The target is a YCII-related domain-containing protein, possibly a single domain of it: MFVLELSYTAPLEAVDALLPDHVAWLDGLYEQGVFLASGRKEPREGGVILAVAGDRARIEEITAGDPFVRAGVCAYRVTEFVATKTAPGLERYRETLG

The starting binder is an antibody Fv, numbered sequentially along each chain: VH: QVQLQQSRAELARPGASVKMSCKASGYDIIDNLIQWVKQRPGQALEWIGYILAGKGLIKNNQKFKDKATLTADKSSSTAYMQLSSLTSDDSAVYYCARPYQFGIYWGQGTTLTVSS VL: DIVLTQSPAILSVTPGDSVSLSCRASQSVQNNLHWYQQRSHESPRLLITYANQALSGIPSRFSGNGSGTDFTLNINSVETEDFGMYFCQQISSDVITFGGGTKLEIK

Predicted complex (target, then binder):
Amino acid sequence: MFVLELSYTAPLEAVDALLPDHVAWLDGLYEQGVFLASGRKEPREGGVILAVAGDRARIEEITAGDPFVRAGVCAYRVTEFVATKTAPGLERYRETLG
Amino acid sequence: QVQLQQSRAELARPGASVKMSCKASGYDIIDNLIQWVKQRPGQALEWIGYILAGKGLIKNNQKFKDKATLTADKSSSTAYMQLSSLTSDDSAVYYCARPYQFGIYWGQGTTLTVSS
Amino acid sequence: DIVLTQSPAILSVTPGDSVSLSCRASQSVQNNLHWYQQRSHESPRLLITYANQALSGIPSRFSGNGSGTDFTLNINSVETEDFGMYFCQQISSDVITFGGGTKLEIK
Repeated sequence: MFVLELSYTAPLEAVDALLPDHVAWLDGLYEQGVFLASGRKEPREGGVILAVAGDRARIEEITAGDPFVRAGVCAYRVTEFVATKTAPGLERYRETLG
Repeated sequence: QVQLQQSRAELARPGASVKMSCKASGYDIIDNLIQWVKQRPGQALEWIGYILAGKGLIKNNQKFKDKATLTADKSSSTAYMQLSSLTSDDSAVYYCARPYQFGIYWGQGTTLTVSS
Repeated sequence: DIVLTQSPAILSVTPGDSVSLSCRASQSVQNNLHWYQQRSHESPRLLITYANQALSGIPSRFSGNGSGTDFTLNINSVETEDFGMYFCQQISSDVITFGGGTKLEIK
């Protein structure tokens, strides 16, 4: 499982101009079952995405396709973790230590 | 390899206008945020503004709103900055820059000299 | 506009010395403060983003700290290639500004 931390590298007006494209990209990845949850950071310096499918190489390829990345208004930091515990109703995402 | 190639040095008279170029290789410049920066000799960097041409977004620093005009041309993958009503204070090196995920690409700079 | 004040203006050192460069903001920029290196007749080079995040390929002797209004760039054991200008930069919602710079020069 992956935490995708997004940091803005441009003024918010430029980020906002691309926000509809970024949301469309998010919706596509939600529809594919790759993303589970996402949201804006507080304070507004970027966002966080929880990815539940793929390996590190695939996740890095996916982030490179984000319209924010393509336009040069954000950067990602990708953290992989083993989700050994999950909330009730999310057991299908639970992982085991190897 | 991404590179930003800027136009050659310019010599101009007070009151004239000049148009500088910043050409991108390997991608379509209108889909990328392009910033412009001024630096007078021995002085700090000064942000002029940015253009995101594919979204019709142009933002200038208030100090440059009547001085600098930012445009881009898709067919040549080139961003432009026009400086109008030149004075000696406009003598500087001008950079274009493109932020990206792992840093920022800088052009090599265009030197403008405004002399009587 | 947010004003960034850098000090000292000039820092003369011998290779091997460790130094700290200061950047103070006129109002809080939280962590949205970035550091550039510029050698003579070269384009600027981004070293540190978000106050303390060094870019890939930046030597480990460079580090940043601070938040809010007070920021520091540290260079542990200065090398001959490190001489030049250092600028801080902030990115706000509408406006980007740079500090006046610190010149790092050989003593």

The site centers on target residues S7 to D21, which run from a strand through a loop into a helical region, and on the neighboring stretch V69 to R77. The target loop P43 to E45 lies beside the light chain. Below, binder residues are marked heavy-chain or light-chain, and the parent is the best design so far. Nothing here is measured in a lab: the structures are computed, and each outcome is judged from the predicted interface.

## Trial 1

Is the variant with heavy-chain K59F and light-chain Q30L and Y50W predicted to strengthen or weaken binding?

Result: Predicted to weaken it, so the starting design stays. Heavy-chain F59 cannot keep lysine's salt bridge to target E13, and light-chain W50 loses tyrosine's hydrogen bond to the target Y8 backbone. Light-chain S93 also loses its backbone bond to target L12. These polar losses probably outweigh the new contact between light-chain L30 and target E45.

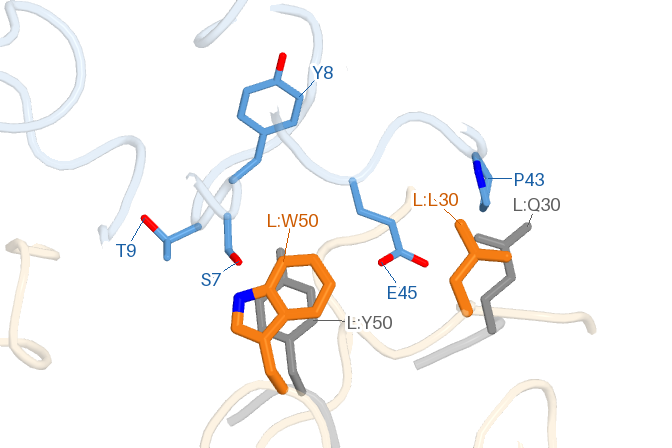
Light-chain Y50W and Q30L near target Y8, P43 and E45, with old side chains gray, new ones orange and target residues blue. Each close-up shows one of several predicted models, with close polar atoms joined by dashes; only those that persist from model to model count as bonds in the text.

## Trial 2

In which direction do heavy-chain D31N and K55D shift predicted affinity?

Result: Sharply downward; the parent stays. Heavy-chain K55 lies against target A17 and L18 and pairs with target D21, whereas heavy-chain D31 only grazes the site. The variant cannot be placed reliably, but repulsion between heavy-chain D55 and target D21 is a plausible cause.

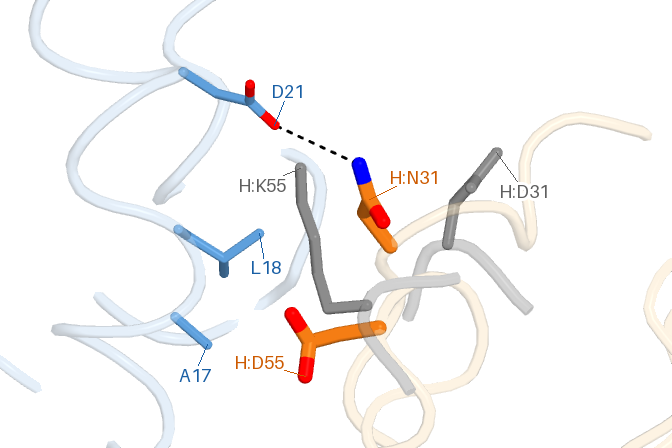
Heavy-chain K55D and D31N, with target A17, L18 and D21.

## Trial 3

Would you expect light-chain N31G and I91Y to make a better or a worse binder?

Result: Neither; it is predicted to be comparable, and the parent stays. Light-chain Y91 keeps isoleucine's contacts with target T9 to P11 and hydrogen-bonds to the target Y8 backbone. Losing the bond from light-chain S93 to target L12 may offset this. Light-chain position 31 remains peripheral.

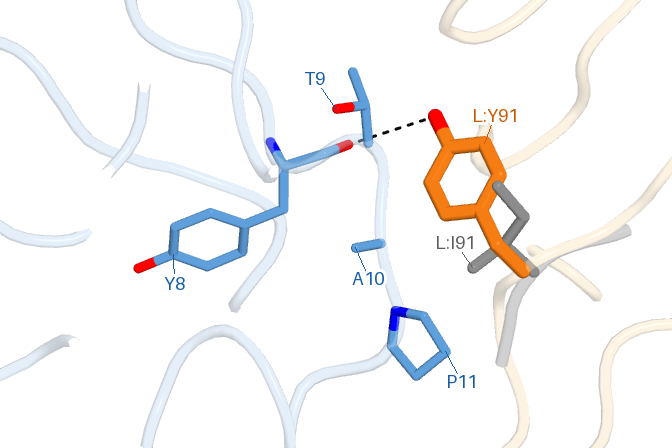
Light-chain I91Y beside target Y8 to P11.

## Trial 4

Are heavy-chain P99N and Q101G with light-chain N32R predicted to strengthen or weaken binding?

Result: Predicted to strengthen it, and all three changes carry forward. Unlike proline, heavy-chain N99 can donate hydrogen bonds, and it engages the backbone of target T9 and G72. Light-chain R32 bonds to the target A10 backbone. Heavy-chain G101 gives up glutamine's packing but may make room for heavy-chain F102, which now meets target S7, A75 and R77. No single change can be credited.

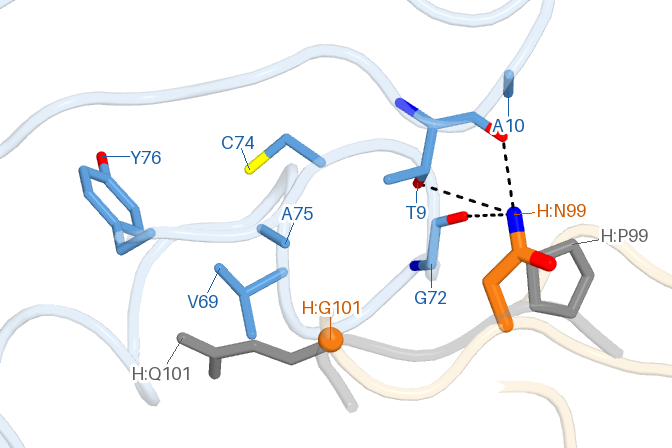
Heavy-chain Q101G and P99N near target T9, G72 and A75.

## Trial 5

Which way does predicted affinity move with heavy-chain F102W and light-chain Q30N and Q53R?

Result: Neither way; the parent stays. Heavy-chain W102 adds a hydrogen bond to the target Y76 backbone, and light-chain N30 bonds to target E45. However, light-chain R53 replaces a hydrogen bond to target R77 with a nearby like charge, possibly cancelling those gains.

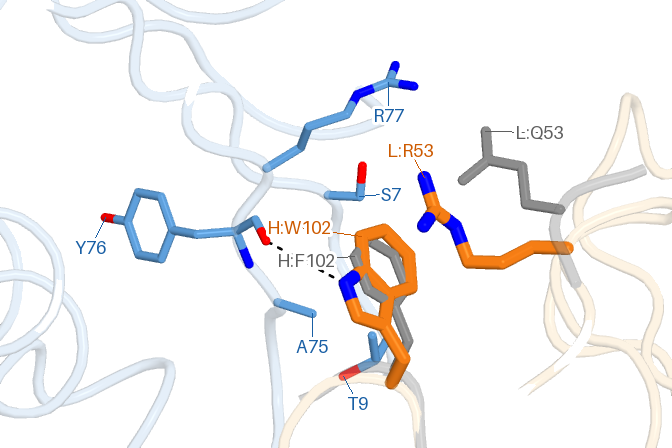
Heavy-chain F102W and light-chain Q53R near target A75 to R77.

## Trial 6

Do heavy-chain D31E, N32Q and G103N give a better or a worse predicted binder?

Result: A better one, which becomes the parent. Heavy-chain E31 forms a salt bridge with target R70, and heavy-chain Q32 hydrogen-bonds to that residue's backbone. Each side chain is one carbon longer, apparently enough to turn a glancing contact into a specific one. Heavy-chain N103 makes no lasting target contact.

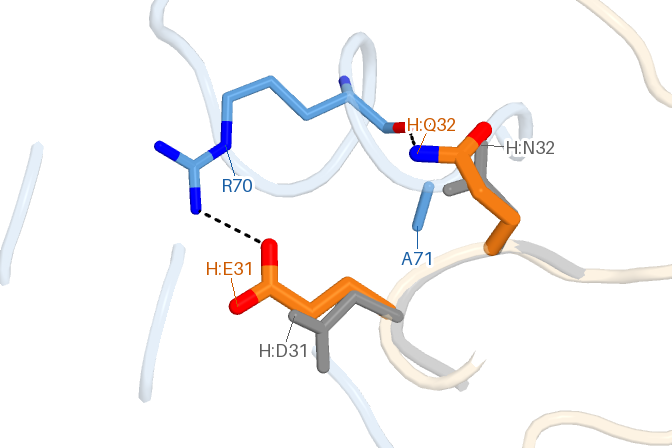
Heavy-chain N32Q and D31E beside target R70 and A71.

## Trial 7

Are heavy-chain L33M and Y100G expected to tighten or loosen binding?

Result: Neither; predicted binding is about the same, and the parent stays. Heavy-chain M33 shifts its packing from target V73 to A10 while keeping the backbone hydrogen bond to target A71. Heavy-chain G100 loses tyrosine's contact with target V69, which seems dispensable here.

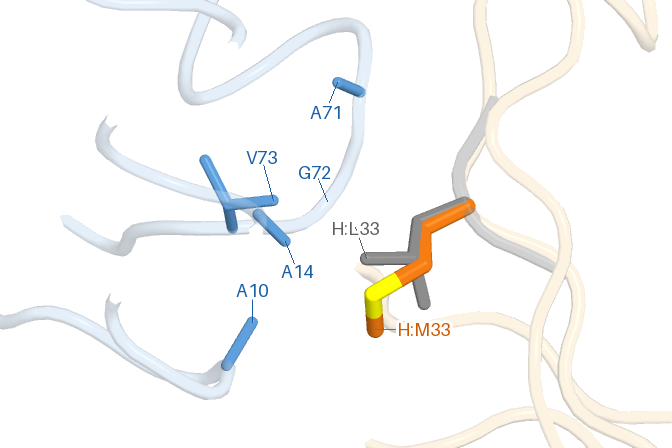
Heavy-chain L33M among target A10, A71 and V73.

## Trial 8

In which direction do heavy-chain L52Y and light-chain R32D shift predicted affinity?

Result: Downward, so neither is kept. Heavy-chain Y52 retains target L18 and reaches target A71, but heavy-chain Q32 loses its bond to target R70, perhaps displaced by the larger ring. Light-chain D32 loses arginine's faint contacts, and its negative charge may suit the region near target E45 poorly.

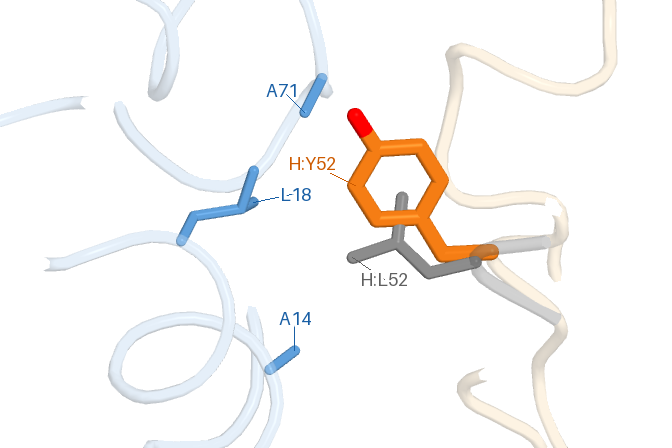
Heavy-chain L52Y near target L18 and A71.

## Trial 9

Are heavy-chain G54D and F102W with light-chain I91V predicted to strengthen or weaken binding?

Result: Neither, and the parent stays. Heavy-chain W102 again bonds to the target Y76 backbone, but the shorter light-chain V91 no longer reaches target T9 and A10. Gain and loss may balance. Heavy-chain D54 stays clear of the target.

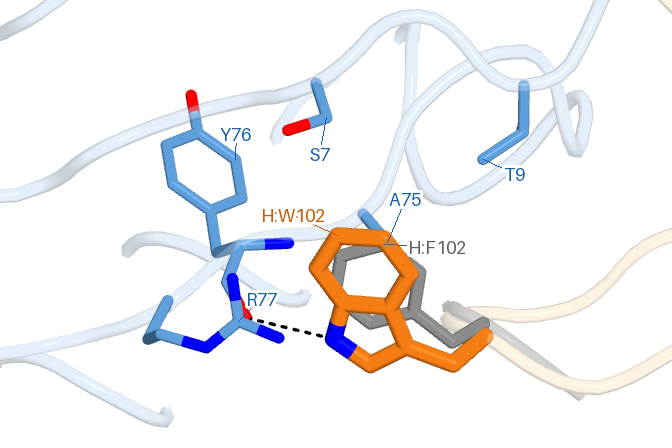
Heavy-chain F102W beside target S7, Y76 and R77.

## Trial 10

Which way do heavy-chain K59W and F102L move predicted affinity?

Result: Steeply downward; both are dropped. Heavy-chain W59 trades the salt bridge with target E13 for contact with target A14. Heavy-chain L102 keeps target A75 but loses S7 and R77 on the target strands. The lost charge pair and the lost aromatic surface could both contribute.

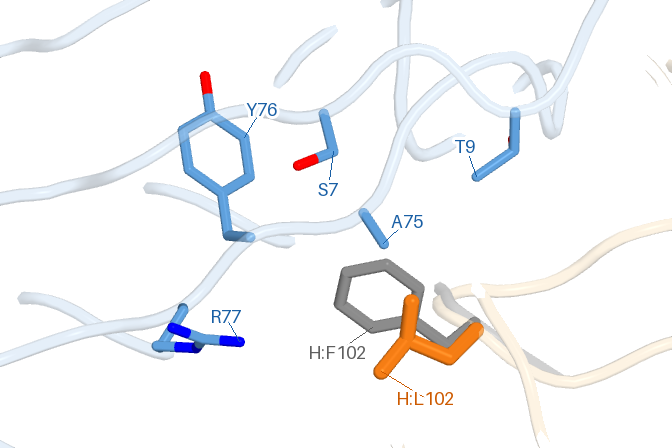
Heavy-chain F102L near target S7, A75 and R77.

## Trial 11

Can you judge whether heavy-chain L33Y, L52G and N99F make a better or a worse binder?

Result: A far worse one in the prediction; the parent stays. Heavy-chain Y33 loses the backbone bond to target A71, heavy-chain G52 has no side chain to cover target L18, and heavy-chain F99 cannot make asparagine's hydrogen bonds. New contacts with target A10, P11 and A14 apparently fail to compensate.

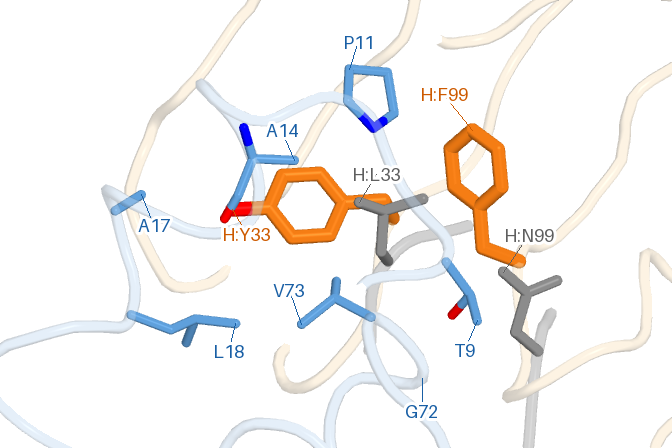
Heavy-chain L33Y and N99F near target P11, A14 and G72.

## Trial 12

Are heavy-chain L33P and light-chain R32N predicted to strengthen or weaken binding?

Result: Predicted to weaken it greatly; neither is kept. Proline lacks a backbone NH, which probably explains why heavy-chain P33 loses the bond to target A71. Heavy-chain E31 also parts from target R70, and heavy-chain N99 from target G72, suggesting wider distortion. Light-chain N32 makes no stable contact and may add to the loss.

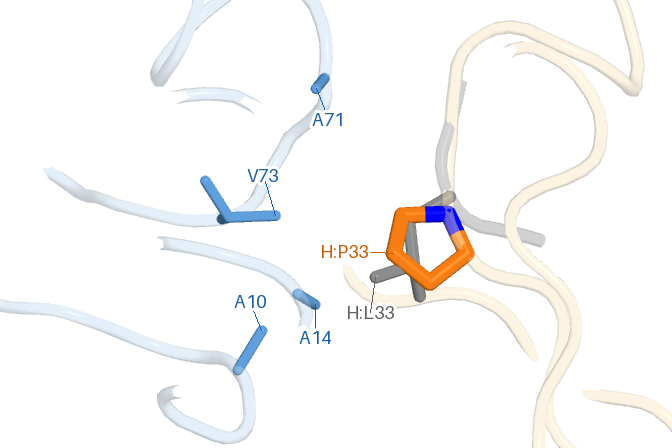
Heavy-chain L33P beside target A71 and V73.

## Trial 13

In which direction do heavy-chain Y50L and light-chain N31D shift predicted affinity?

Result: Neither direction, so the parent stays. Heavy-chain L50 holds target P11 but loses target A14. Light-chain D31 exchanges a hydrogen bond to target E45 for a like charge beside it. The contacts do not explain why this costs so little.

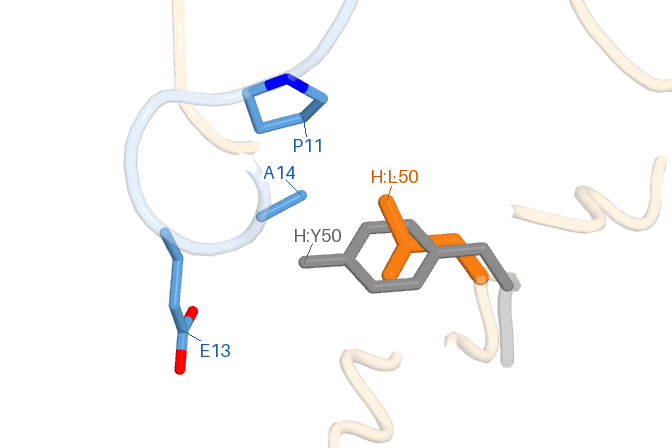
Heavy-chain Y50L near target P11 and A14.

## Trial 14

Would you expect heavy-chain F102W and light-chain N31S to make a better or a worse binder?

Result: A better predicted binder, and both changes carry forward. Heavy-chain W102 rests against target S7, A75 and Y76 and bonds to the last one's backbone, presumably through its ring NH. Light-chain S31 gives up the bond to target E45. Since this tryptophan brings no net gain in trials 5 and 9, the accompanying changes seem to matter.

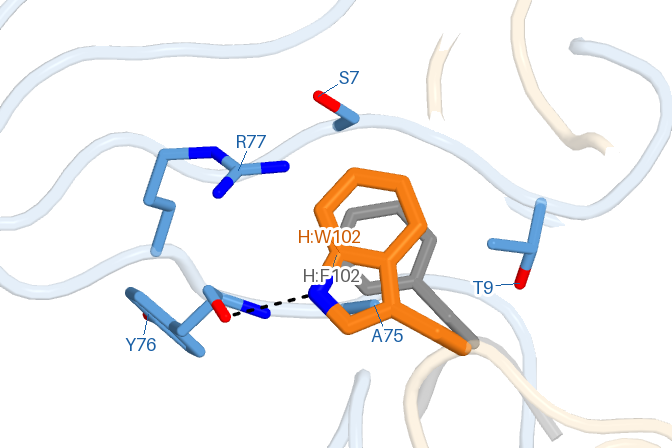
Heavy-chain F102W among target S7, A75 and Y76.

## Trial 15

Are heavy-chain G101Q and light-chain S31R and Q53K predicted to strengthen or weaken binding?

Result: Neither; the parent stays. Heavy-chain Q101 gains a bond to the target Y76 backbone as heavy-chain W102 loses its own, probably an even exchange. Light-chain K53 leaves target R77 to pair with target E5, but sits near the positive target K41. Light-chain R31 only brushes target E45.

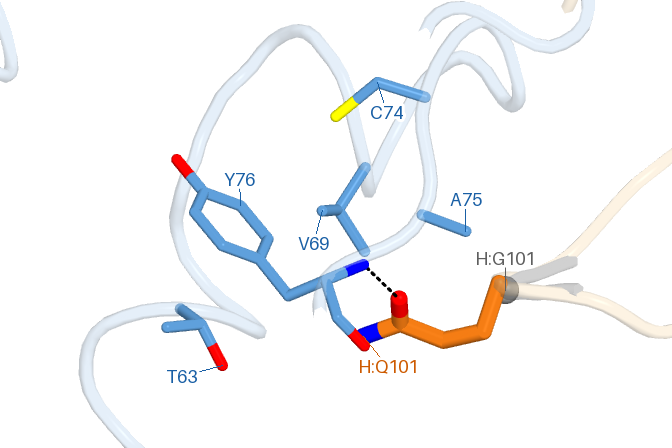
Heavy-chain G101Q near target V69, A75 and Y76.

## Trial 16

Which way do light-chain R32K and S93G move predicted affinity?

Result: Neither way; the parent stays. Light-chain K32 preserves the positive charge and bonds to the target R44 backbone, while light-chain position 93 remains marginal. Heavy-chain N99 loses its bonds to target T9 and G72, so these appear replaceable.

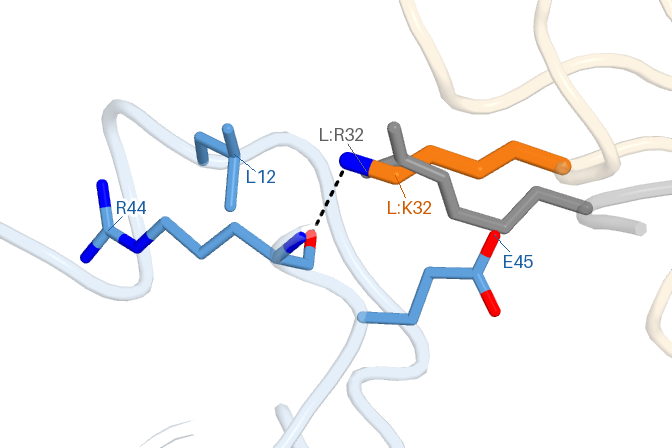
Light-chain R32K beside target R44 and E45.

## Trial 17

Do heavy-chain Y50K and L52Y give a better or a worse predicted binder?

Result: A much worse one, which is dropped. Heavy-chain K50 abandons target P11 and A14 to pair with target E13, while heavy-chain K59 loses that same partner. Packing is thus sacrificed merely to relocate a salt bridge. Heavy-chain Y52 may also crowd heavy-chain K55, which lifts away from target A17 and L18.

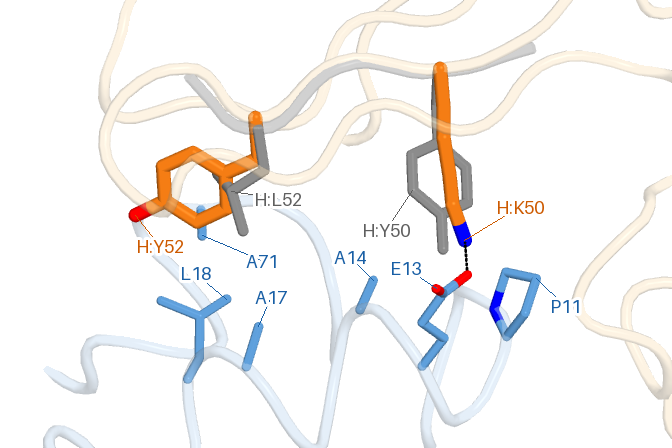
Heavy-chain Y50K and L52Y near target P11, E13 and L18.

## The final design

The best design comes from trial 14 and is predicted to bind far better than the start: VH: QVQLQQSRAELARPGASVKMSCKASGYDIIEQLIQWVKQRPGQALEWIGYILAGKGLIKNNQKFKDKATLTADKSSSTAYMQLSSLTSDDSAVYYCARNYGWNIYWGQGTTLTVSS VL: DIVLTQSPAILSVTPGDSVSLSCRASQSVQSRLHWYQQRSHESPRLLITYANQALSGIPSRFSGNGSGTDFTLNINSVETEDFGMYFCQQISSDVITFGGGTKLEIK

It carries heavy-chain D31E, N32Q, P99N, Q101G, F102W and G103N, with light-chain N31S and N32R.

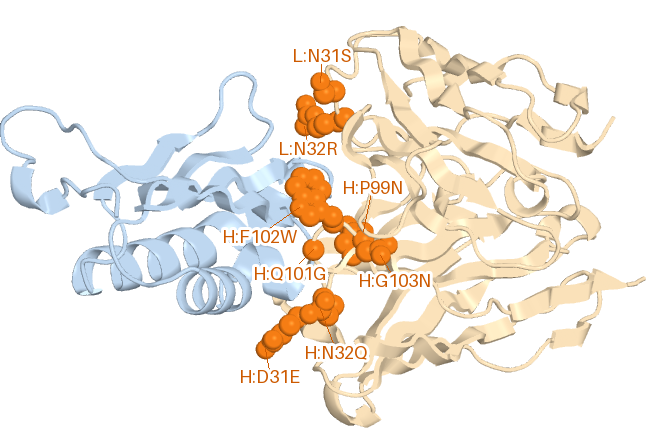
The final complex, with the target pale blue, the binder pale orange and changed side chains as orange spheres.

## What this target wants

Because the changes come in groups, individual roles are inferences. The predictions favor complementary charges: heavy-chain K55 and K59 opposite target D21 and E13, and heavy-chain E31 opposite target R70. They also favor hydrogen bonds to exposed target backbone, from the amides of heavy-chain Q32 and N99, from light-chain Y50, and from the backbone of a leucine or methionine at heavy-chain 33.

For packing, they favor a large aromatic at heavy-chain 102 against the target strands, leucine at heavy-chain 52 against target L18, and a hydrophobic side chain at heavy-chain 50 over target P11. Light-chain 32 seems best kept positive.

They disfavor replacing either of those heavy-chain lysines, putting proline or tyrosine at heavy-chain 33, and trading established packing or polar bonds for extra bulk or a competing charge.